The target is a predicted nucleic acid-binding protein containing a PIN domain, from Desulfallaceae.

Target sequence: MDSGAVFALLCRSDKNHAPALAGLRKLQKQRALPVLTNYLLAETHALLSARLGPDAARMWVRHNIWPVERATEEDEKRAREILLSGRGGDCTFTDAVSFAVMERLGVDTAFTFDENFARYGFNTAETV

Starting binder: SYSPQDQRALNELRDIIADVKKKVDSGKMTRDEAVDVLFDAVEELQKEADSPPALYQLLRGGIIAIDSLN

The two are predicted to dock like this:
């Protein structure tokens, strides 16, 4: 899951709201849980604060119950390699950390609307 | 947020979860049907709620409760 997908769930007027909700429904029927990184939790707070205000960002931190995978030192080293090699395209460092964590866990599917995940080689689960 | 609209939406979702859990427990509803009912409810309740993260937290709690009936 990335911060754009979380924003789409939480902002009903976002163009991706309906697809995001449909994707989450599908994951729940499959008994699959979205996993966040600790970097993603922080980035989502910053995004919500900027777009929807500090109260919305605070509510996200208060009410998030999805599992948070803590990036290891090795994940961060791998993320730097991904970012600096250009293999992640124009991805953020948070995205590169997500790629590294997904590689380590053997996760092949990302809940995202960001093309950089597909470009890196993951299946994107916006509706998959 | 603790607006009256948010509290009403959360209370309504709690009532729907309780009803759905009872139906699943009695065999009147499958898990897949229960998930659909709860997601449909969240879609409608978000139209008036100011605190969408709280609705998603409660939704997940409801699904966990249904899954505990195994």
């Amino acid at each position: 899951m990335d911060s754009g997908a979380v924003f789409a769930l939480l902002c009903r007027s976002d163009k991706n709201h309906a697809p995001a909700l449909a994707g989450l429904r599908k994951l729940q029927k499959q008994r699959a849980l979205p996993v966040l990184t600790n970097y993603l939790l922080a980035e989502t707070h910053a995004l919500l604060s900027a777009r929807l205000g500090p109260d919305a960002a605070r509510m996200w931190v208060r009410h998030n119950i999805w599992p948070v995978e803590r990036a290891t030192e090795e994940d961060e080293k791998r993320a730097r390699e991904i970012l600096l090699s250009g293999r992640g395209g124009d991805c953020t460092f948070t995205d590169a950390v997500s790629f590294a964590v997904m590689e380590r866990l053997g996760v092949d599917t990302a809940f995202t609307f960001d093309e950089n995940f597909a470009r890196y080689g993951f299946n994107t689960a916006e509706t998959v | 947020s603790y607006s009256p609209q948010d509290q009403r939406a959360l209370n309504e979702l709690r009532d729907i979860i309780a009803d759905v859990k009872k139906k699943v427990d009695s065999g009147k509803m499958t898990r897949d049907e229960a998930v659909d009912v709860l997601f449909d409810a969240v879609e409608e309740l978000q139209k008036e709620a100011d605190s969408p993260p709280a609705l998603y937290q409660l939704l997940r709690g409801g699904i966990i409760a249904i899954d505990s009936l195994n």

All structures and binding effects described here are computed, not measured.

## Design 1: positions 39 and 47

With binder swaps Phe39 to Tyr and Lys47 to Trp, predicted affinity falls sharply. In the starting binder, Phe39 lies against target Leu21, Leu24, Arg25 and Gln28, and Lys47 against target Arg12. The variant has no reliable pose, so neither the added hydroxyl nor the bulky indole can be singled out. The starting binder remains the working design.

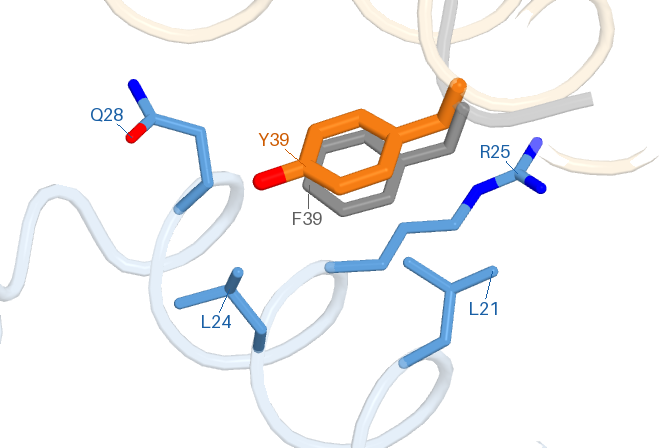
Phe39 to Tyr, with the old side chain gray, the new one orange, and target Leu21, Leu24, Arg25 and Gln28 blue. In every panel, a dashed line is a polar contact in that particular model; only those that persist from model to model count as bonds in the text.

## Design 2: position 54

Built into the working design, Ala54 to His loosens predicted binding. Ala54, on the binder's third helix, rests against target His63. A ring may crowd that spot, though the variant's placement is too uncertain to tell. Alanine stays.

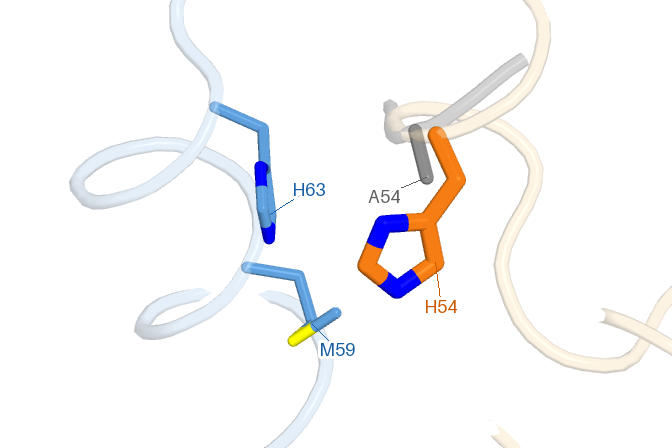
Ala54 to His, with target Met59 and His63.

## Design 3: position 35

The Val35 to His variant shows a computed loss in affinity. Val35, on the binder's second helix, touches target Lys29. No dependable pose emerges, but a compact hydrocarbon plausibly suits the lysine's carbon chain better than a polar ring does. Valine stays.

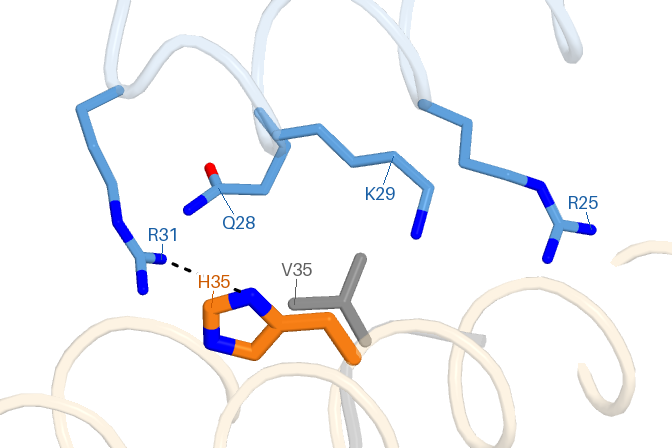
Val35 to His, with target Arg25, Gln28, Lys29 and Arg31.

## Design 4: positions 11, 31 and 52

Given Asn11 to Lys, Arg31 to Tyr and Pro52 to Ile, the binder is predicted to hold the target far more tightly. Binder Arg31 sits near the target's own Arg31, pairing like charges. Tyrosine removes that repulsion, keeps a hydrogen bond to the target's Gln28 backbone, adds one to its side chain, and lies against target Lys29 and Arg31.

Ile52 touches target Leu10, as proline does, and position 11 has no lasting contact either way. Tyrosine offers the clearest explanation, but its share is not isolated. All three swaps enter the working design.

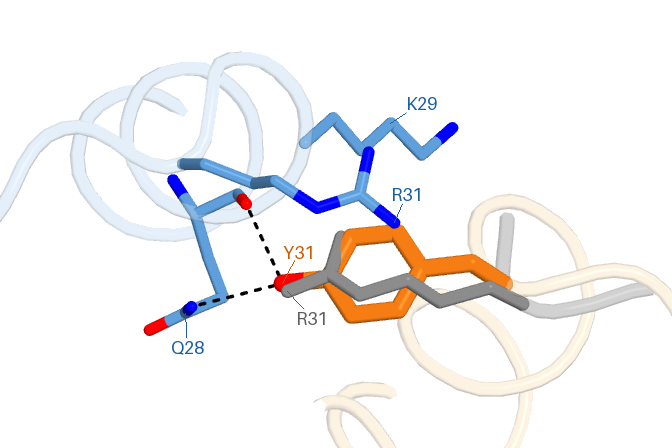
Binder Arg31 to Tyr, with target Gln28, Lys29 and Arg31.

## Design 5: positions 32 and 60

Compared with the working design, the binder carrying Asp32 to Glu and Arg60 to Asp shows a large loss of predicted affinity. Arg60 hydrogen-bonds to the target's Ile65 backbone and leans on its Trp66, whereas the short aspartate hardly reaches the surface. Glu32 only grazes target Lys29, where Asp32 makes firmer contact. Either loss could matter, and both swaps are dropped.

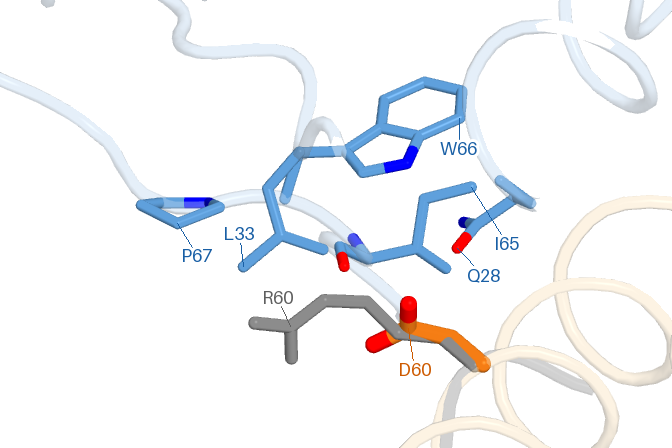
Arg60 to Asp, with target Gln28, Ile65 and Trp66.

## Design 6: position 56

With Tyr56 to Asp, predicted affinity goes down. The tyrosine contacts target Leu9, Leu10, Leu21, Leu24, Ile65 and Trp66, and hydrogen-bonds to the Leu9 backbone. Aspartate keeps only Leu10, and the binder shifts. A small charged group is probably poor cover for this hydrophobic patch. Tyrosine stays.

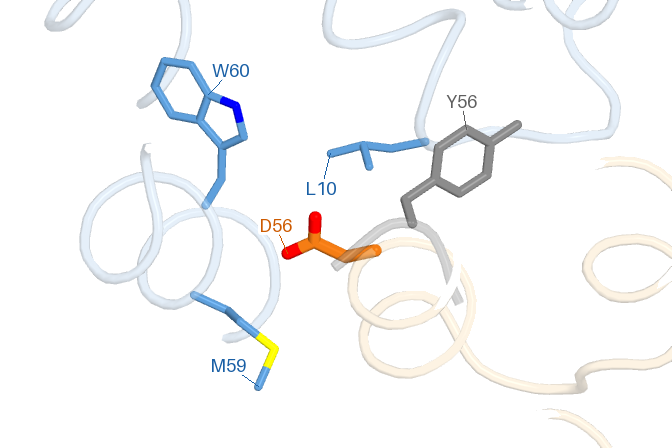
Tyr56 to Asp, with the old binder overlaid on the new pose beside target Leu10, Met59 and Trp60.

## Design 7: position 39

Introduced into the working design, Phe39 to Arg greatly weakens modelled binding and leaves no trustworthy pose. The swap trades a ring lying on target Leu21 and Leu24 for a positive charge near target Arg25, so lost packing and repulsion are both plausible causes. Phenylalanine stays.

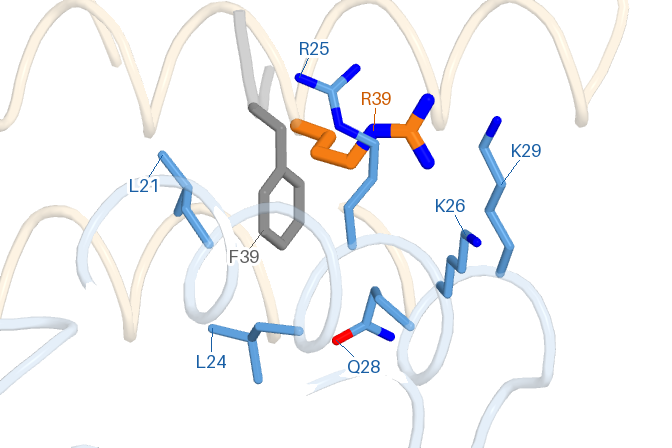
Phe39 to Arg, overlaid on the earlier pose, with target Leu21, Leu24, Arg25 and Gln28.

## Design 8: positions 31 and 36

The variant with Tyr31 to Gln and Asp36 to Glu suffers a large computed loss in affinity. Glu36 preserves the salt bridges to target Arg25 and Lys29, but Gln31 loses tyrosine's hold on target Gln28, Lys29 and Arg31, and the binder moves. The missing ring is the likelier cause, although the longer acid may contribute. Neither swap is kept.

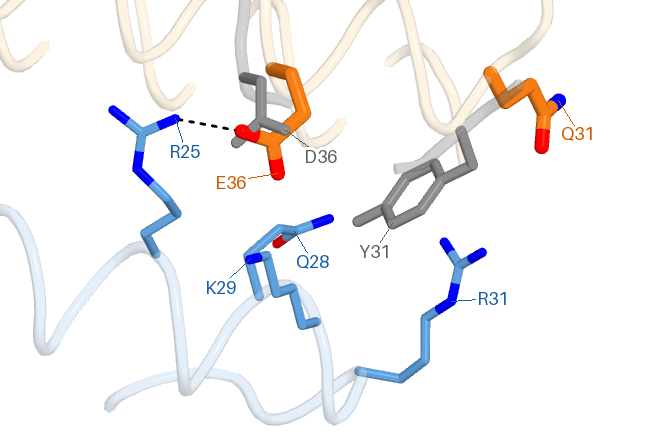
Asp36 to Glu and Tyr31 to Gln, with target Arg25, Gln28, Lys29 and Arg31.

## Design 9: positions 23 and 46

Given Lys23 to Ala and Gln46 to Met, the binder is expected to bind more tightly. Position 23 has no persistent target contact before or after. Met46 retains the backbone hydrogen bond and packing with target Arg12 while giving up a hydrogen bond to target His17. No new contact explains the gain, though methionine may be cheaper to remove from water than an amide. Both swaps carry forward.

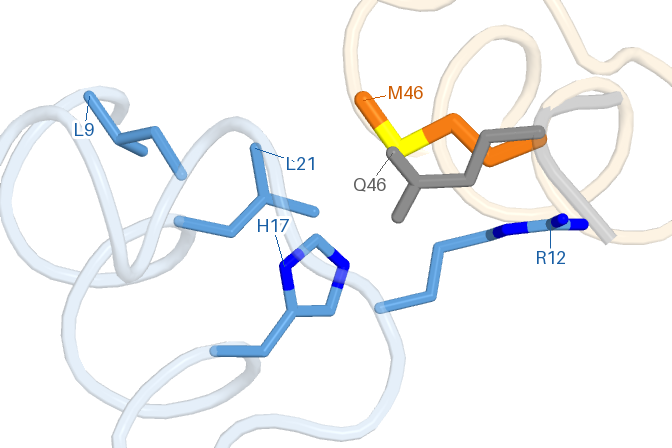
Gln46 to Met, with target Leu9, Arg12, His17 and Leu21.

## Design 10: position 46

Relative to the working design, the binder carrying Met46 to Asp shows much lower predicted affinity. Aspartate keeps the backbone bond to target Arg12 and restores a bond to target His17, but no longer packs against Arg12. Binder Tyr56 also loses its bond to target Leu9. Since glutamine and aspartate both bond to His17 yet appear in weaker predicted binders, nonpolar packing seems more valuable here. Methionine stays.

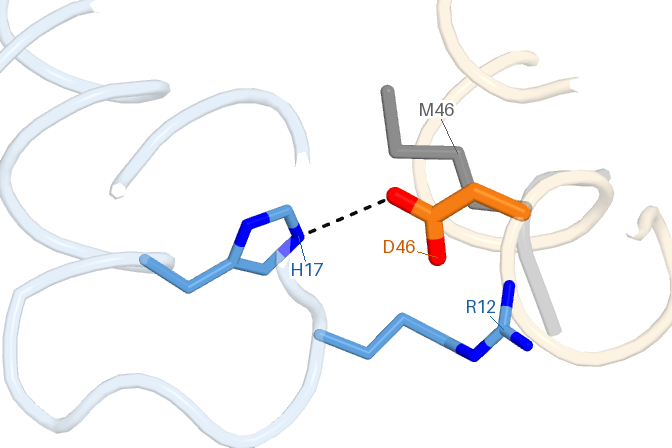
Met46 to Asp, with target Arg12 and His17.

## Design 11: positions 40, 43 and 60

With Asp40 to Thr, Glu43 to Pro and Arg60 to Lys, predicted affinity drops steeply, and the binder cannot be placed reliably. Both original acids form salt bridges with target Arg25, which neutral replacements cannot do. Proline may also distort the second helix, and lysine may miss arginine's bond to target Ile65. These effects cannot be separated, and all three swaps are discarded.

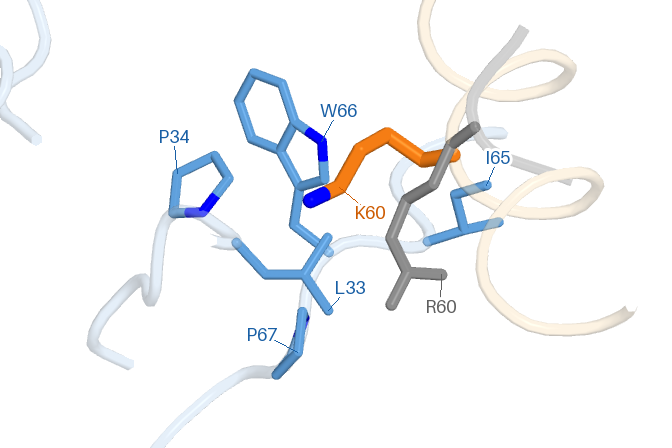
Arg60 to Lys, with target Leu33, Ile65 and Trp66.

## Design 12: position 43

Placed in the working design, Glu43 to Lys greatly loosens predicted binding. Glutamate touches target Leu21 and pairs with target Arg25. Reversing the charge probably turns attraction into repulsion, though there is no convincing pose to confirm it. Glutamate stays.

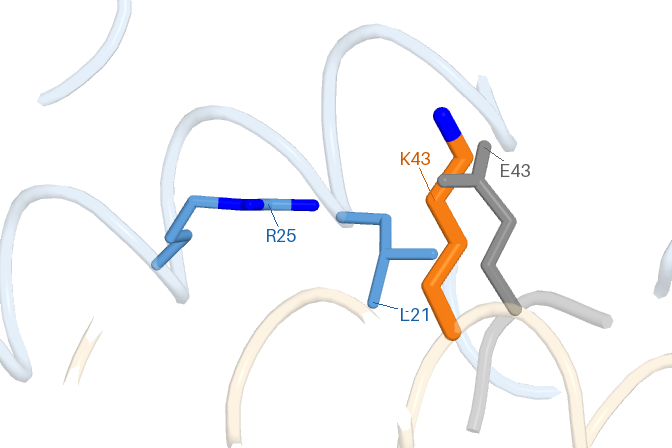
Glu43 to Lys, overlaid on the earlier pose, with target Leu21 and Arg25.

## Design 13: position 52

The Ile52 to Leu variant shows a computed gain in affinity. Isoleucine contacts target Leu10 and Arg12, whereas leucine meets the target's Leu52 and Ala56 in a shifted pose. Binder Leu55 takes over Leu10 and Arg12, and binder Tyr56 gains target Met59, although binder Tyr31 loses its bond to the side chain of target Gln28. Moving a methyl branch apparently lets the third helix settle better. The swap joins the working design.

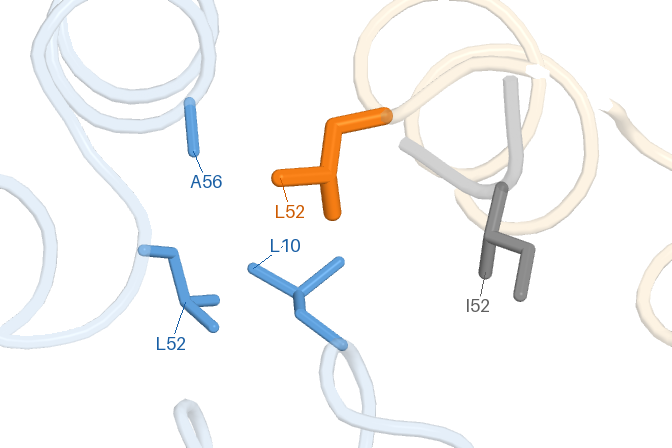
Ile52 to Leu, with the old binder overlaid on the new pose beside target Leu10, Leu52 and Ala56.

## Design 14: positions 48 and 59

Given Glu48 to Asp and Leu59 to Met, the binder is predicted to bind far more loosely. Either acid merely brushes target Arg12. Leu59 touches target Leu9 and Ile65, while methionine touches Leu9 and Leu10. Losing Ile65 may matter, but these modest changes do not explain so large a fall. Both swaps are dropped.

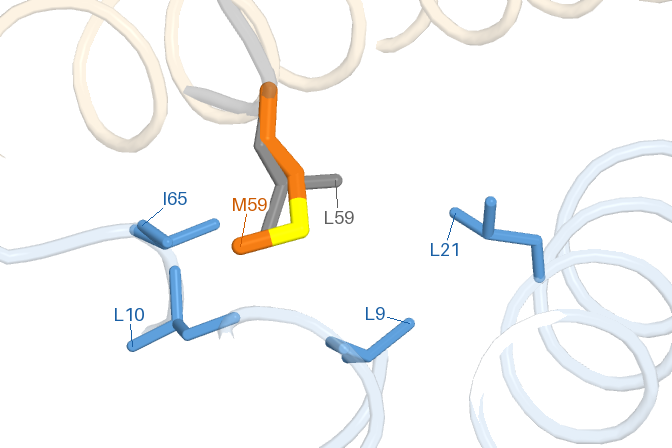
Leu59 to Met, with target Leu9, Leu10, Leu21 and Ile65.

## Design 15: positions 36, 49 and 55

Against the working design, the binder carrying Asp36 to Asn, Ala49 to Ser and Leu55 to Ala shows a large loss of modelled affinity. Asn36 makes only hydrogen bonds where aspartate forms salt bridges with target Arg25 and Lys29. Ala55 loses leucine's contact with target Leu10 and Arg12, Ser49 keeps the backbone bond to Arg12, and the pose changes. Lost charge and lost packing may both contribute. None of the swaps is kept.

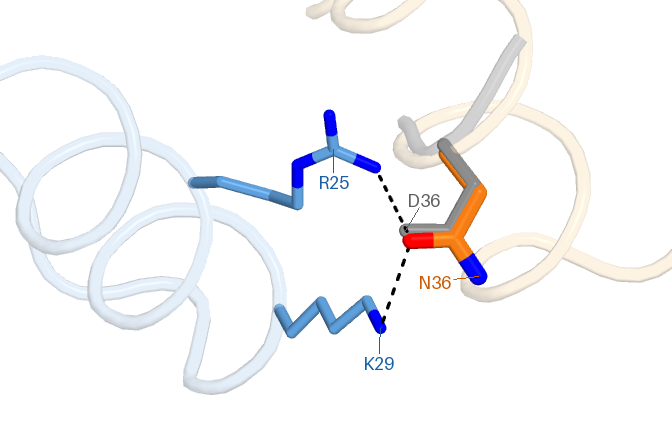
Asp36 to Asn, with target Arg25 and Lys29.

## Design 16: position 64

With Ile64 to Ser, predicted affinity declines. Isoleucine only skims target Asn64, and serine makes no stable contact. However, binder Leu55 loses target Leu10, and binder Arg60 loses its bond to the target's Asn64 backbone, so isoleucine may help position the third helix. It stays.

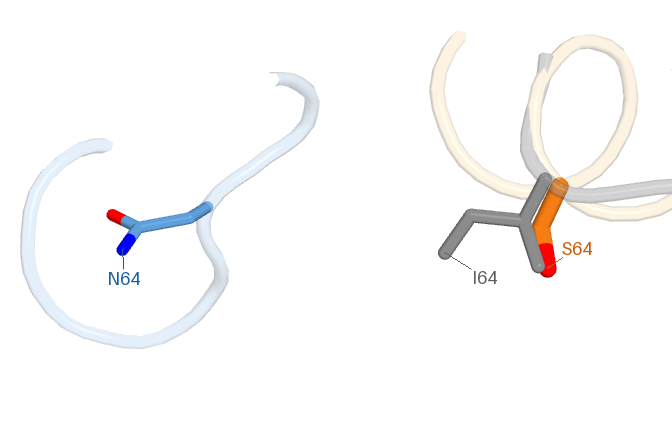
Ile64 to Ser, with target Asn64.

## What this target wants

The best binder overall is design 13, predicted to bind far better than the start. It carries Asn11 to Lys, Lys23 to Ala, Arg31 to Tyr, Gln46 to Met and Pro52 to Leu.

Final binder: SYSPQDQRALKELRDIIADVKKAVDSGKMTYDEAVDVLFDAVEELMKEADSLPALYQLLRGGIIAIDSLN

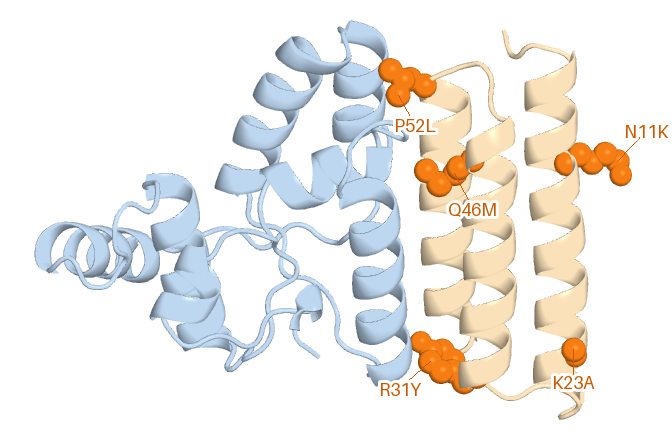
The final complex, with the target pale blue, the binder pale orange, and side chains that differ from the start as orange spheres.

Along the binder's second helix, the predictions favor acids at 36, 40 and 43, facing the target helix that bears Arg25 and Lys29. They also favor tyrosine at 31, compact valine at 35, phenylalanine at 39 and methionine at 46.

Along the third helix, they favor hydrophobic cover for the target surface around Leu9, Leu10, Met59 and Ile65: leucine at binder positions 52, 55 and 59, and tyrosine at 56. Small Ala54, long Arg60 reaching the target backbone, and Ile64 at the edge complete the preferred set on the binder.

The predictions disfavor positive charge at 39 or 43, aspartate at 46 or 56, histidine at 35 or 54, and serine at 64. The preferences at 31, 36, 40, 55, 59 and 60 are less certain, because those positions change only alongside others.